The target is a helix-turn-helix domain-containing protein from Actinomycetota.

Target sequence: MDEKVAKTPRPHMLDVDEVAELLRIKKGSAYEVIRKINAEQEARGRVVIRGRVRSDVFDALYFPEVD

Starting nanobody, numbered sequentially along the chain: QVQLQESGGGLVQAGGSLTLSCAVSGLTFIHYIMGWFRQAPGKEREFVAAIALTDRSAYYTDSVKGRFTISRDNAKNTVFLQMNSLKPEDTAVYYCAARDILNRLSRRSEEGYNYWGQGTQVTVSS

Predicted complex (target, then binder):
Amino acid sequence: MDEKVAKTPRPHMLDVDEVAELLRIKKGSAYEVIRKINAEQEARGRVVIRGRVRSDVFDALYFPEVD
Amino acid sequence: QVQLQESGGGLVQAGGSLTLSCAVSGLTFIHYIMGWFRQAPGKEREFVAAIALTDRSAYYTDSVKGRFTISRDNAKNTVFLQMNSLKPEDTAVYYCAARDILNRLSRRSEEGYNYWGQGTQVTVSS
């Protein structure tokens, strides 16, 4: 099994605690990260959930596989 | 008013080490990718390193990999560049720069960085 395509469960949506842990930041800062991303997503016409962020969007911004 | 202020430059012998610092004010620090660029005399400014929020999102130009480490202290609004095993070719003015995390231009491209410091001189003698 290729580690890059493994079936390891990763939630489709990340909550504030997951964002805080992934970025190693305080919970207050994680809320600010989610709010900023979701404001852009909403401005692009996408549905957002308060206090949560899509994991694919988050990963593209903070953990791009190729830069 | 956004300000980026570099410090820690100086003269050092080849093989030596320096730590550069950049104090950032006037922006919400966690929303910005921080970068270091450098410009040697007679050359164009070039990318050195960038970091989003954590060291897991740090990356470097090839010539400094394994020798330089970018880091940041989000509580103090400060970004650092630890430079080890310095070579004469590292001699340059080093610039701290900031860009919004949502910016879509390459993190290696200076055109994506909105705010710049005035630079700090690093001179590596042989």
């Amino acid at each position: 099994m290729d580690e890059k395509v493994a079936k390891t469960p990763r939630p489709h949506m990340l909550d504030v605690d997951e964002v805080a842990e992934l970025l190693r930041i305080k919970k207050g800062s994680a809320y600010e990260v989610i709010r900023k991303i979701n404001a852009e997503q909403e401005a692009r016409g996408r549905v957002v959930i308060r206090g949560r962020v899509r994991s694919d969007v988050f990963d593209a911004l903070y953990f791009p596989e190729v830069d | 008013q956004v300000q980026l202020q570099e410090s820690g430059g100086g003269l050092v012998q080849a093989g030596g080490s320096l730590t550069l610092s950049c104090a950032v004010s006037g922006l919400t620090f966690i929303h910005y990718i921080m970068g270091w660029f450098r410009q040697a005399p007679g050359k164009e400014r070039e990318f050195v390193a960038a970091i989003a929020l954590t060291d897991r999102s740090a990356y470097y130009t090839d010539s400094v990999k394994g020798r330089f480490t970018i880091s940041r202290d989000n509580a103090k609004n400060t970004v650092f560049l630890q430079m080890n095993s310095l070579k004469p070719e590292d001699t340059a003015v080093y610039y701290c720069a900031a860009r919004d995390i949502l910016n879509r231009l390459s993190r290696r491209s200076e055109e994506g960085y909105n705010y710049w410091g005035q630079g700090t001189q690093v001179t590596v003698s042989s």

All structures and binding effects here are computed estimates that only experiments could confirm.

## L102→D

What's the likely effect of L102→D in CDR3? Likely a loss in binding. The leucine rests against target K36 and E40, and the mutant has no reliable modelled pose. Aspartate probably gives up useful nonpolar surface while bringing a negative charge near E40.

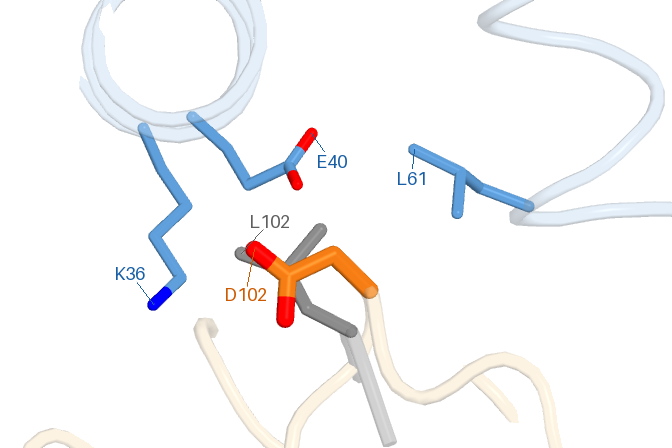
L102→D beside target K36, E40 and L61, with the old side chain gray, the new one orange and the target's residues blue. Dashes in these pictures mark polar contacts in a single prediction; the description keeps to bonds found in a majority of the models.

## H31→E

Does predicted binding go down after H31→E in CDR1? Yes, it does. The histidine lies against target E32 and K36, whereas the mutant cannot be placed with confidence. Repulsion from E32 may outweigh any attraction to K36.

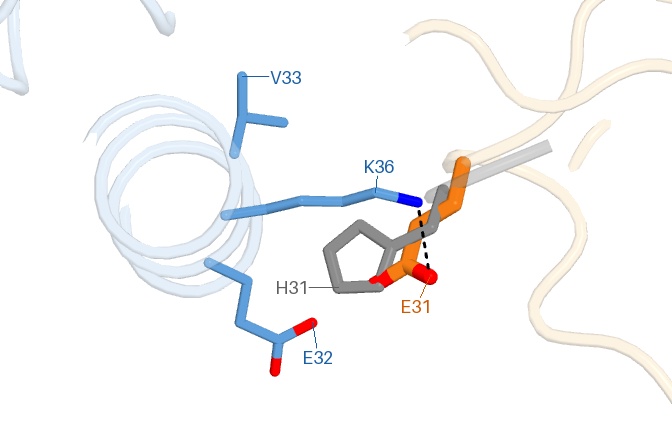
H31→E with target E32, V33 and K36.

## R56→E

How does R56→E in CDR2 alter the modelled interaction? It leaves the strength about the same. Glutamate keeps the arginine's contact with target F63 and adds a salt bridge to target R24. The contacts don't explain why that brings no gain.

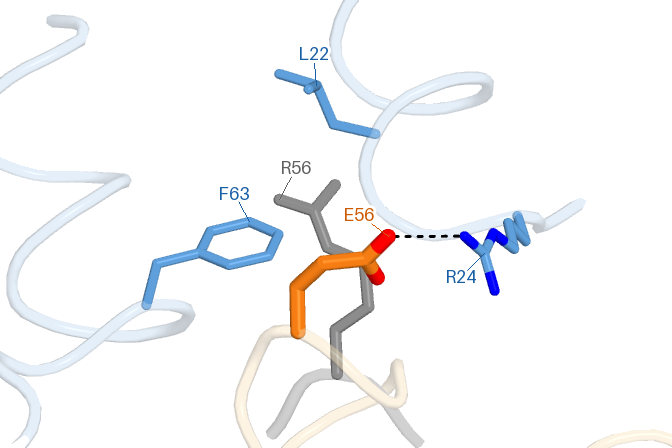
R56→E with target L22, R24 and F63.

## Y59→W

What is Y59→W in CDR2 likely to do to binding? Likely very little. Tyrosine only grazes target D67, while tryptophan leans on P64 and V66, and binder I30 reaches target I25. Possibly offsetting this, binder T54 leaves target L23, I101 leaves K36, and R107 loses its hydrogen bond to the L61 backbone.

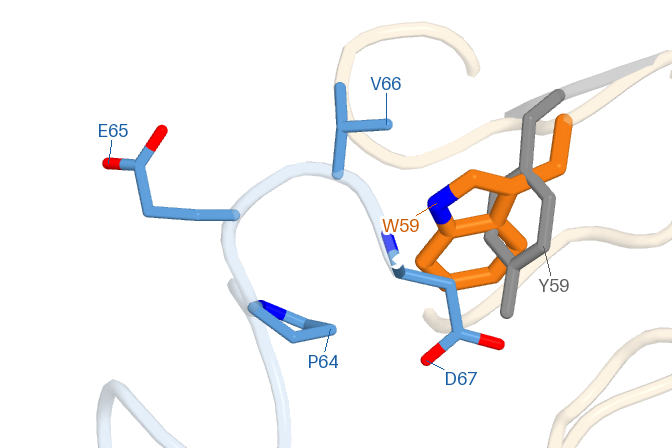
Y59→W with target P64, E65, V66 and D67, the old binder overlaid on the new pose.

## T54→N + D55→G + D100→T

Is binding expected to fall with T54→N + D55→G + D100→T? Yes, it falls. In the incumbent, the best design so far, CDR2's T54 touches target L23 and D55 brushes R24, while CDR3's D100 forms a salt bridge with K36. The mutant has no dependable pose. Removing that charge pair is a plausible cause, but the substitutions cannot be separated.

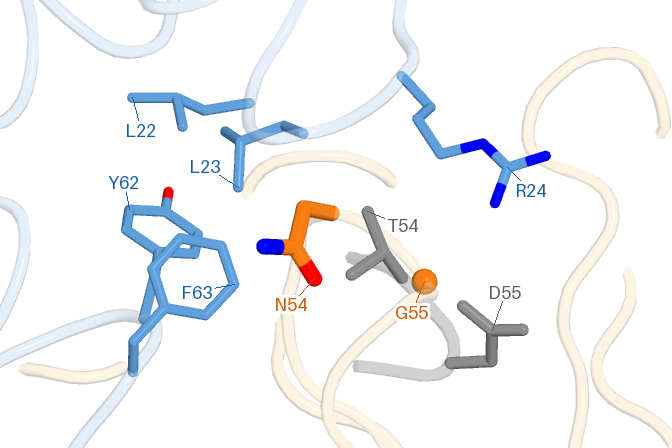
T54→N and D55→G near target L22, L23, R24, Y62 and F63, the mutant overlaid on the incumbent's pose.

## R56→L

How does R56→L change the predicted interaction? It leaves it essentially unaltered. Leucine gives up the contact with target F63 and finds no lasting replacement. With positive, negative and nonpolar side chains all faring alike, this position seems to contribute little.

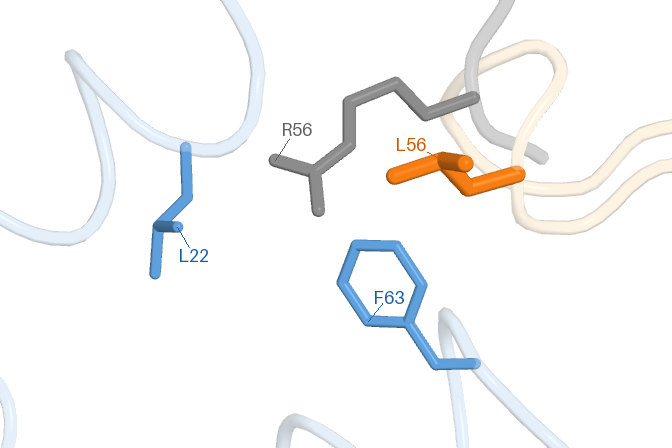
R56→L with target L22 and F63.

## D55→S + Y59→R + R104→H

What's the likely effect of D55→S + Y59→R + R104→H? Likely no real change in binding. R59 forms a salt bridge with target D67 and a hydrogen bond to the P64 backbone, while S55 loses the faint touch on R24. In CDR3, H104 gives up a salt bridge with target E40 but also removes a positive charge near target R44. These effects may cancel.

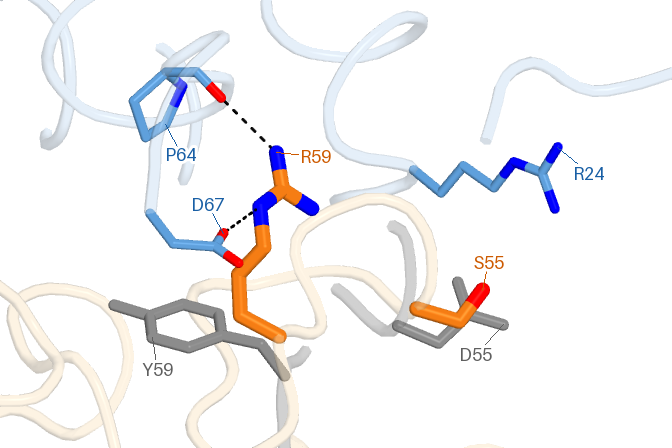
Y59→R and D55→S with target R24, P64 and D67.

## I30→A + T54→D + Y59→I

Does I30→A + T54→D + Y59→I lower predicted binding? Yes, it lowers it. The incumbent has CDR1's I30 against target S29, T54 against L23 and Y59 just reaching D67, but the mutant's placement is uncertain. Shrinking I30 or putting a charge beside nonpolar L23 could each be costly.

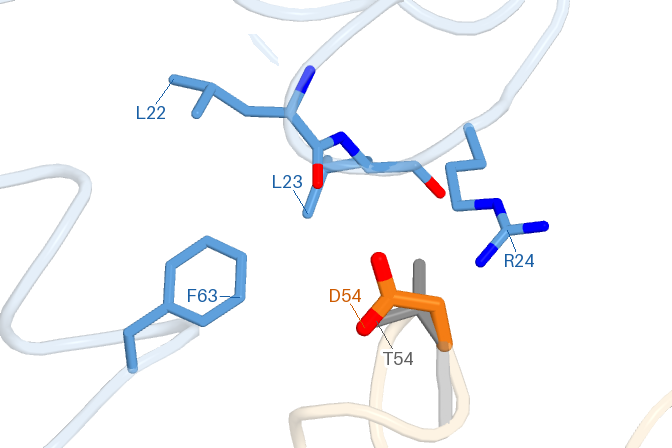
T54→D near target L22, L23, R24 and F63, the mutant overlaid on the incumbent's pose.

## I101→N

How does I101→N in CDR3 affect the computed interaction? The interaction is diminished. Isoleucine sits against target K36 and Y62, and with asparagine no convincing pose emerges. A polar amide is probably a poor partner for the tyrosine ring and the lysine's hydrocarbon stem.

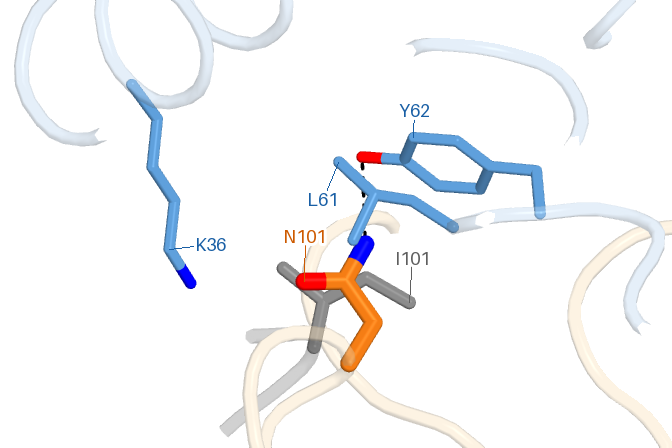
I101→N with target K36, L61 and Y62.

## Y59→I

What is Y59→I likely to do alone? Likely little to binding. A glancing contact with target D67 becomes one with V66, and binder R107 loses its hydrogen bond to the target L61 backbone. This suggests that I30→A, T54→D or both drove the loss when they accompanied it.

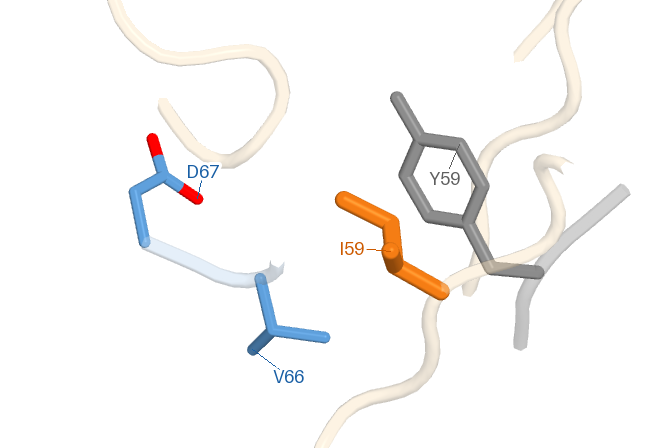
Y59→I with target V66 and D67.

## L53→G

Does predicted binding go down after L53→G in CDR2? No, it rises greatly, and this mutant becomes the incumbent. Leucine lies against target L23, I25 and Y62, whereas glycine makes a backbone-to-backbone hydrogen bond with Y62. Binder I30 moves from target S29 onto L23, I25 and V33, although R107 loses its bond to target L61.

The leucine, for all its contacts, seems to have been in the way. Removing it apparently lets the loop approach Y62 and frees the hydrophobic patch for I30.

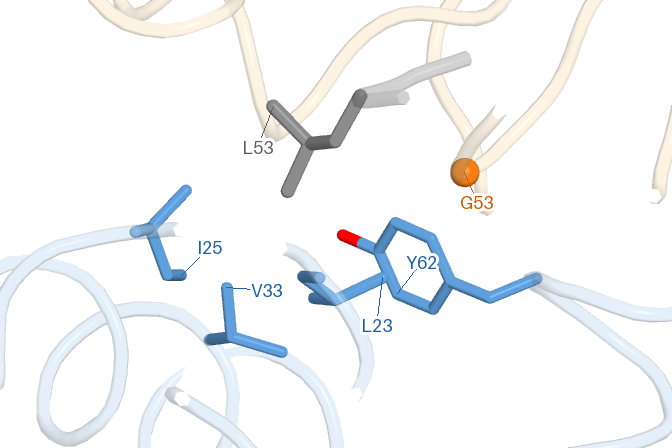
L53→G with target L23, I25, V33 and Y62.

## I30→T

How does I30→T alter the predicted interaction? It weakens it severely. I30 now nestles among target L23, I25, V33 and Y62, and its backbone hydrogen-bonds to Y62. The mutant has no trustworthy pose. Threonine is also branched, but is probably too small and polar for this patch.

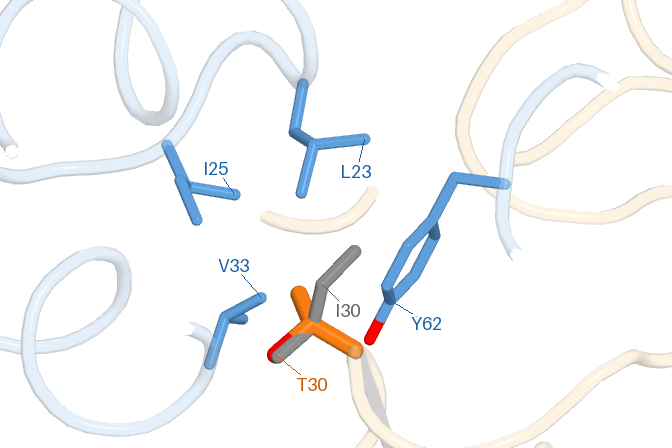
I30→T among target L23, I25, V33 and Y62, the mutant overlaid on the incumbent's pose.

## H31→L

What's the likely effect of H31→L? Likely a gain in binding, and the substitution is carried forward. Histidine touches target E32, V33 and K36, and leucine keeps only the last two. A nonpolar side chain plausibly suits the valine and the lysine's stem better. The gain comes even though binder T54 and R56 lose touch with target L23 and F63.

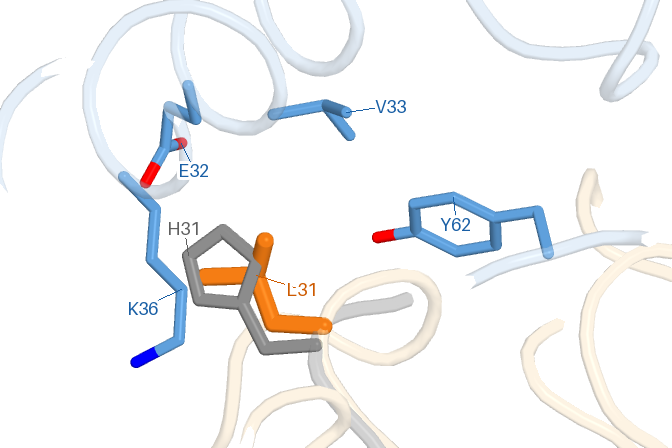
H31→L with target E32, V33, K36 and Y62.

## G53→E

Is binding expected to drop with G53→E? Yes, sharply. Glutamate presses against target L23 and Y62, but the backbone hydrogen bond to Y62 disappears, and binder framework residue N74 leaves target I25. As with leucine, a side chain here appears to obstruct the close fit, and this one also brings charge to a nonpolar surface.

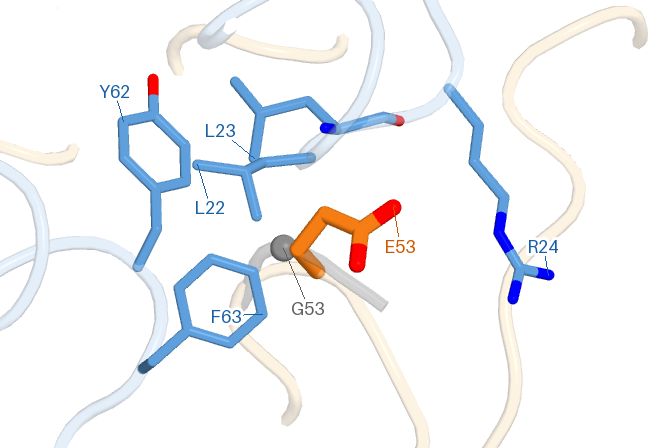
G53→E with target L22, L23, R24, Y62 and F63.

## I33→A + D55→E + N114→D

How does I33→A + D55→E + N114→D change the modelled interaction? The interaction is enhanced, and all three join the incumbent. Where D55 only skims target R24, the longer glutamate forms a salt bridge. Binder R56 and Y59 settle against target F63 and D67, while R107 leaves P64.

Positions 33 in CDR1 and 114 in CDR3 make no stable target contact before or after. The salt bridge is an appealing explanation, but indirect effects from those two cannot be excluded.

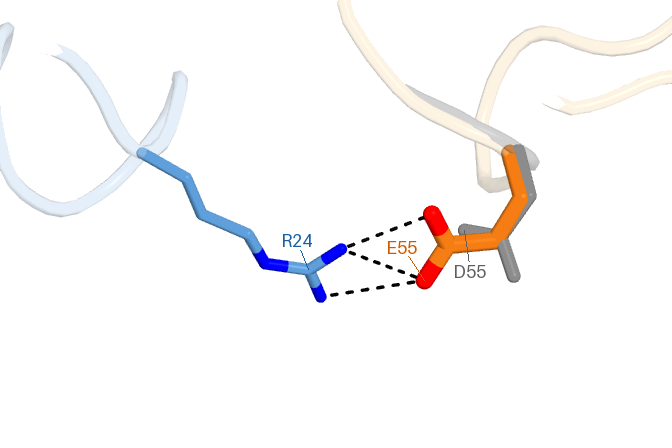
D55→E with target R24.

## L31→W + G53→V + Y59→F

What is L31→W + G53→V + Y59→F likely to do? Likely a large loss in binding. W31 keeps target K36 but loses V33, and V53 touches Y62 without glycine's backbone bond. F59, lacking a hydroxyl, trades a hydrogen bond to target D67 for contacts with P64, E65 and V66.

Binder S57 and R107 gain contacts with target P64, but I30 loses its packing against L23, V33 and Y62. That displacement may be the main cost.

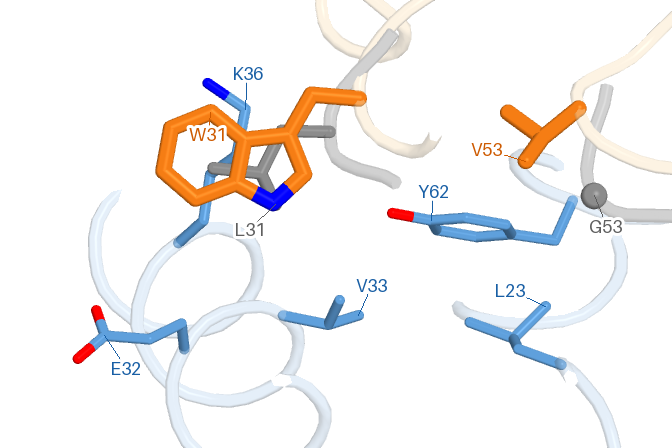
L31→W and G53→V with target L23, E32, V33, K36 and Y62.

## L31→W

Does L31→W alone reduce predicted binding? Yes, though less than the triple mutant does. Tryptophan keeps target K36, touches E32 and hydrogen-bonds to its backbone, but loses V33. Binder Y59 also loses its packing against target D67, while R107 regains P64. The ring may be too bulky to fit against V33. The triple's extra loss then points to G53→V or Y59→F, with the valine more suspect given the other results at 53.

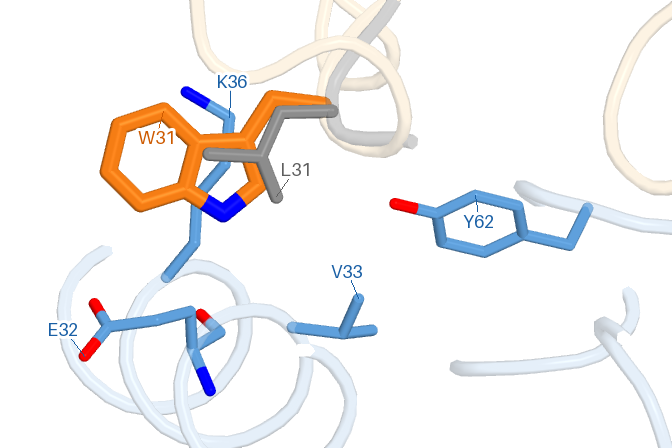
L31→W with target E32, V33, K36 and Y62.

## A52→V + T54→W + Y59→R

How does A52→V + T54→W + Y59→R, all in CDR2, alter the predicted interaction? The interaction is diminished. V52 keeps target Y62 but loses P64. W54 exchanges L23 for R24 and F63, with a hydrogen bond to the L22 backbone. R59 touches target D67 without tyrosine's hydrogen bond, and binder E55 loses its salt bridge to R24. Added bulk may unsettle the loop, though no single substitution can be blamed.

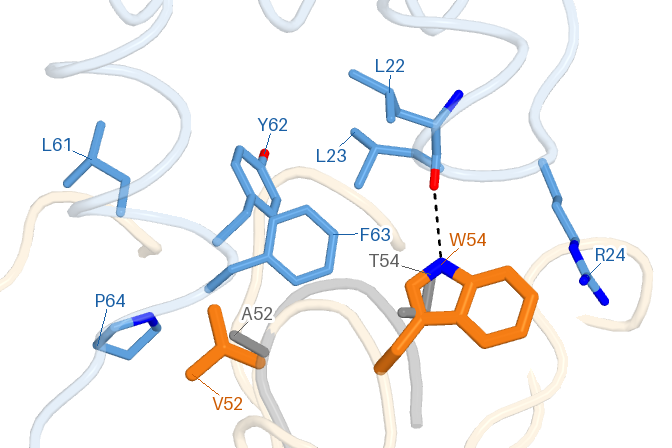
T54→W and A52→V with target L22, L23, R24, L61, Y62, F63 and P64.

## What the predictions favor

The best design carries H31→L + I33→A + L53→G + D55→E + N114→D. It is predicted to bind far better than the starting nanobody, with a confidently modelled interface.

Its sequence: QVQLQESGGGLVQAGGSLTLSCAVSGLTFILYAMGWFRQAPGKEREFVAAIAGTERSAYYTDSVKGRFTISRDNAKNTVFLQMNSLKPEDTAVYYCAARDILNRLSRRSEEGYDYWGQGTQVTVSS

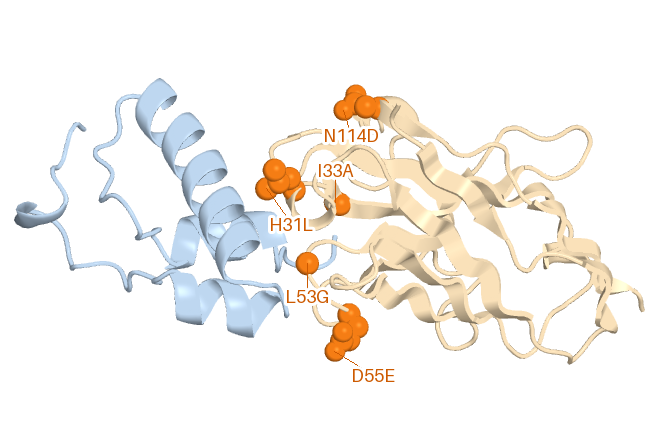
The whole final complex, with the target pale blue, the binder pale orange and side chains that differ from the start as orange spheres.

The predictions favor a close hydrophobic fit around target L23, I25, V33 and Y62. That means isoleucine at binder position 30, with glycine at 53 to make room and bond to the Y62 backbone. A medium nonpolar side chain suits 31, against target V33 and K36, as it does 101 and 102, which cover target K36 and L61 and reach Y62 and E40 respectively.

Around this core, binder E55, D100, R104 and R108 pair with target R24, K36, E40 and D67, although no mutant isolates the value of these salt bridges. Positions 56 and 59 appear tolerant, at least in the starting design.

The predictions disfavor the side chains tried at 53, polar replacements at 30 and 101, acids at 31 and 102, and tryptophan at 31. Extra contacts appear to be a poor trade when they displace I30 or break the backbone bond to target Y62.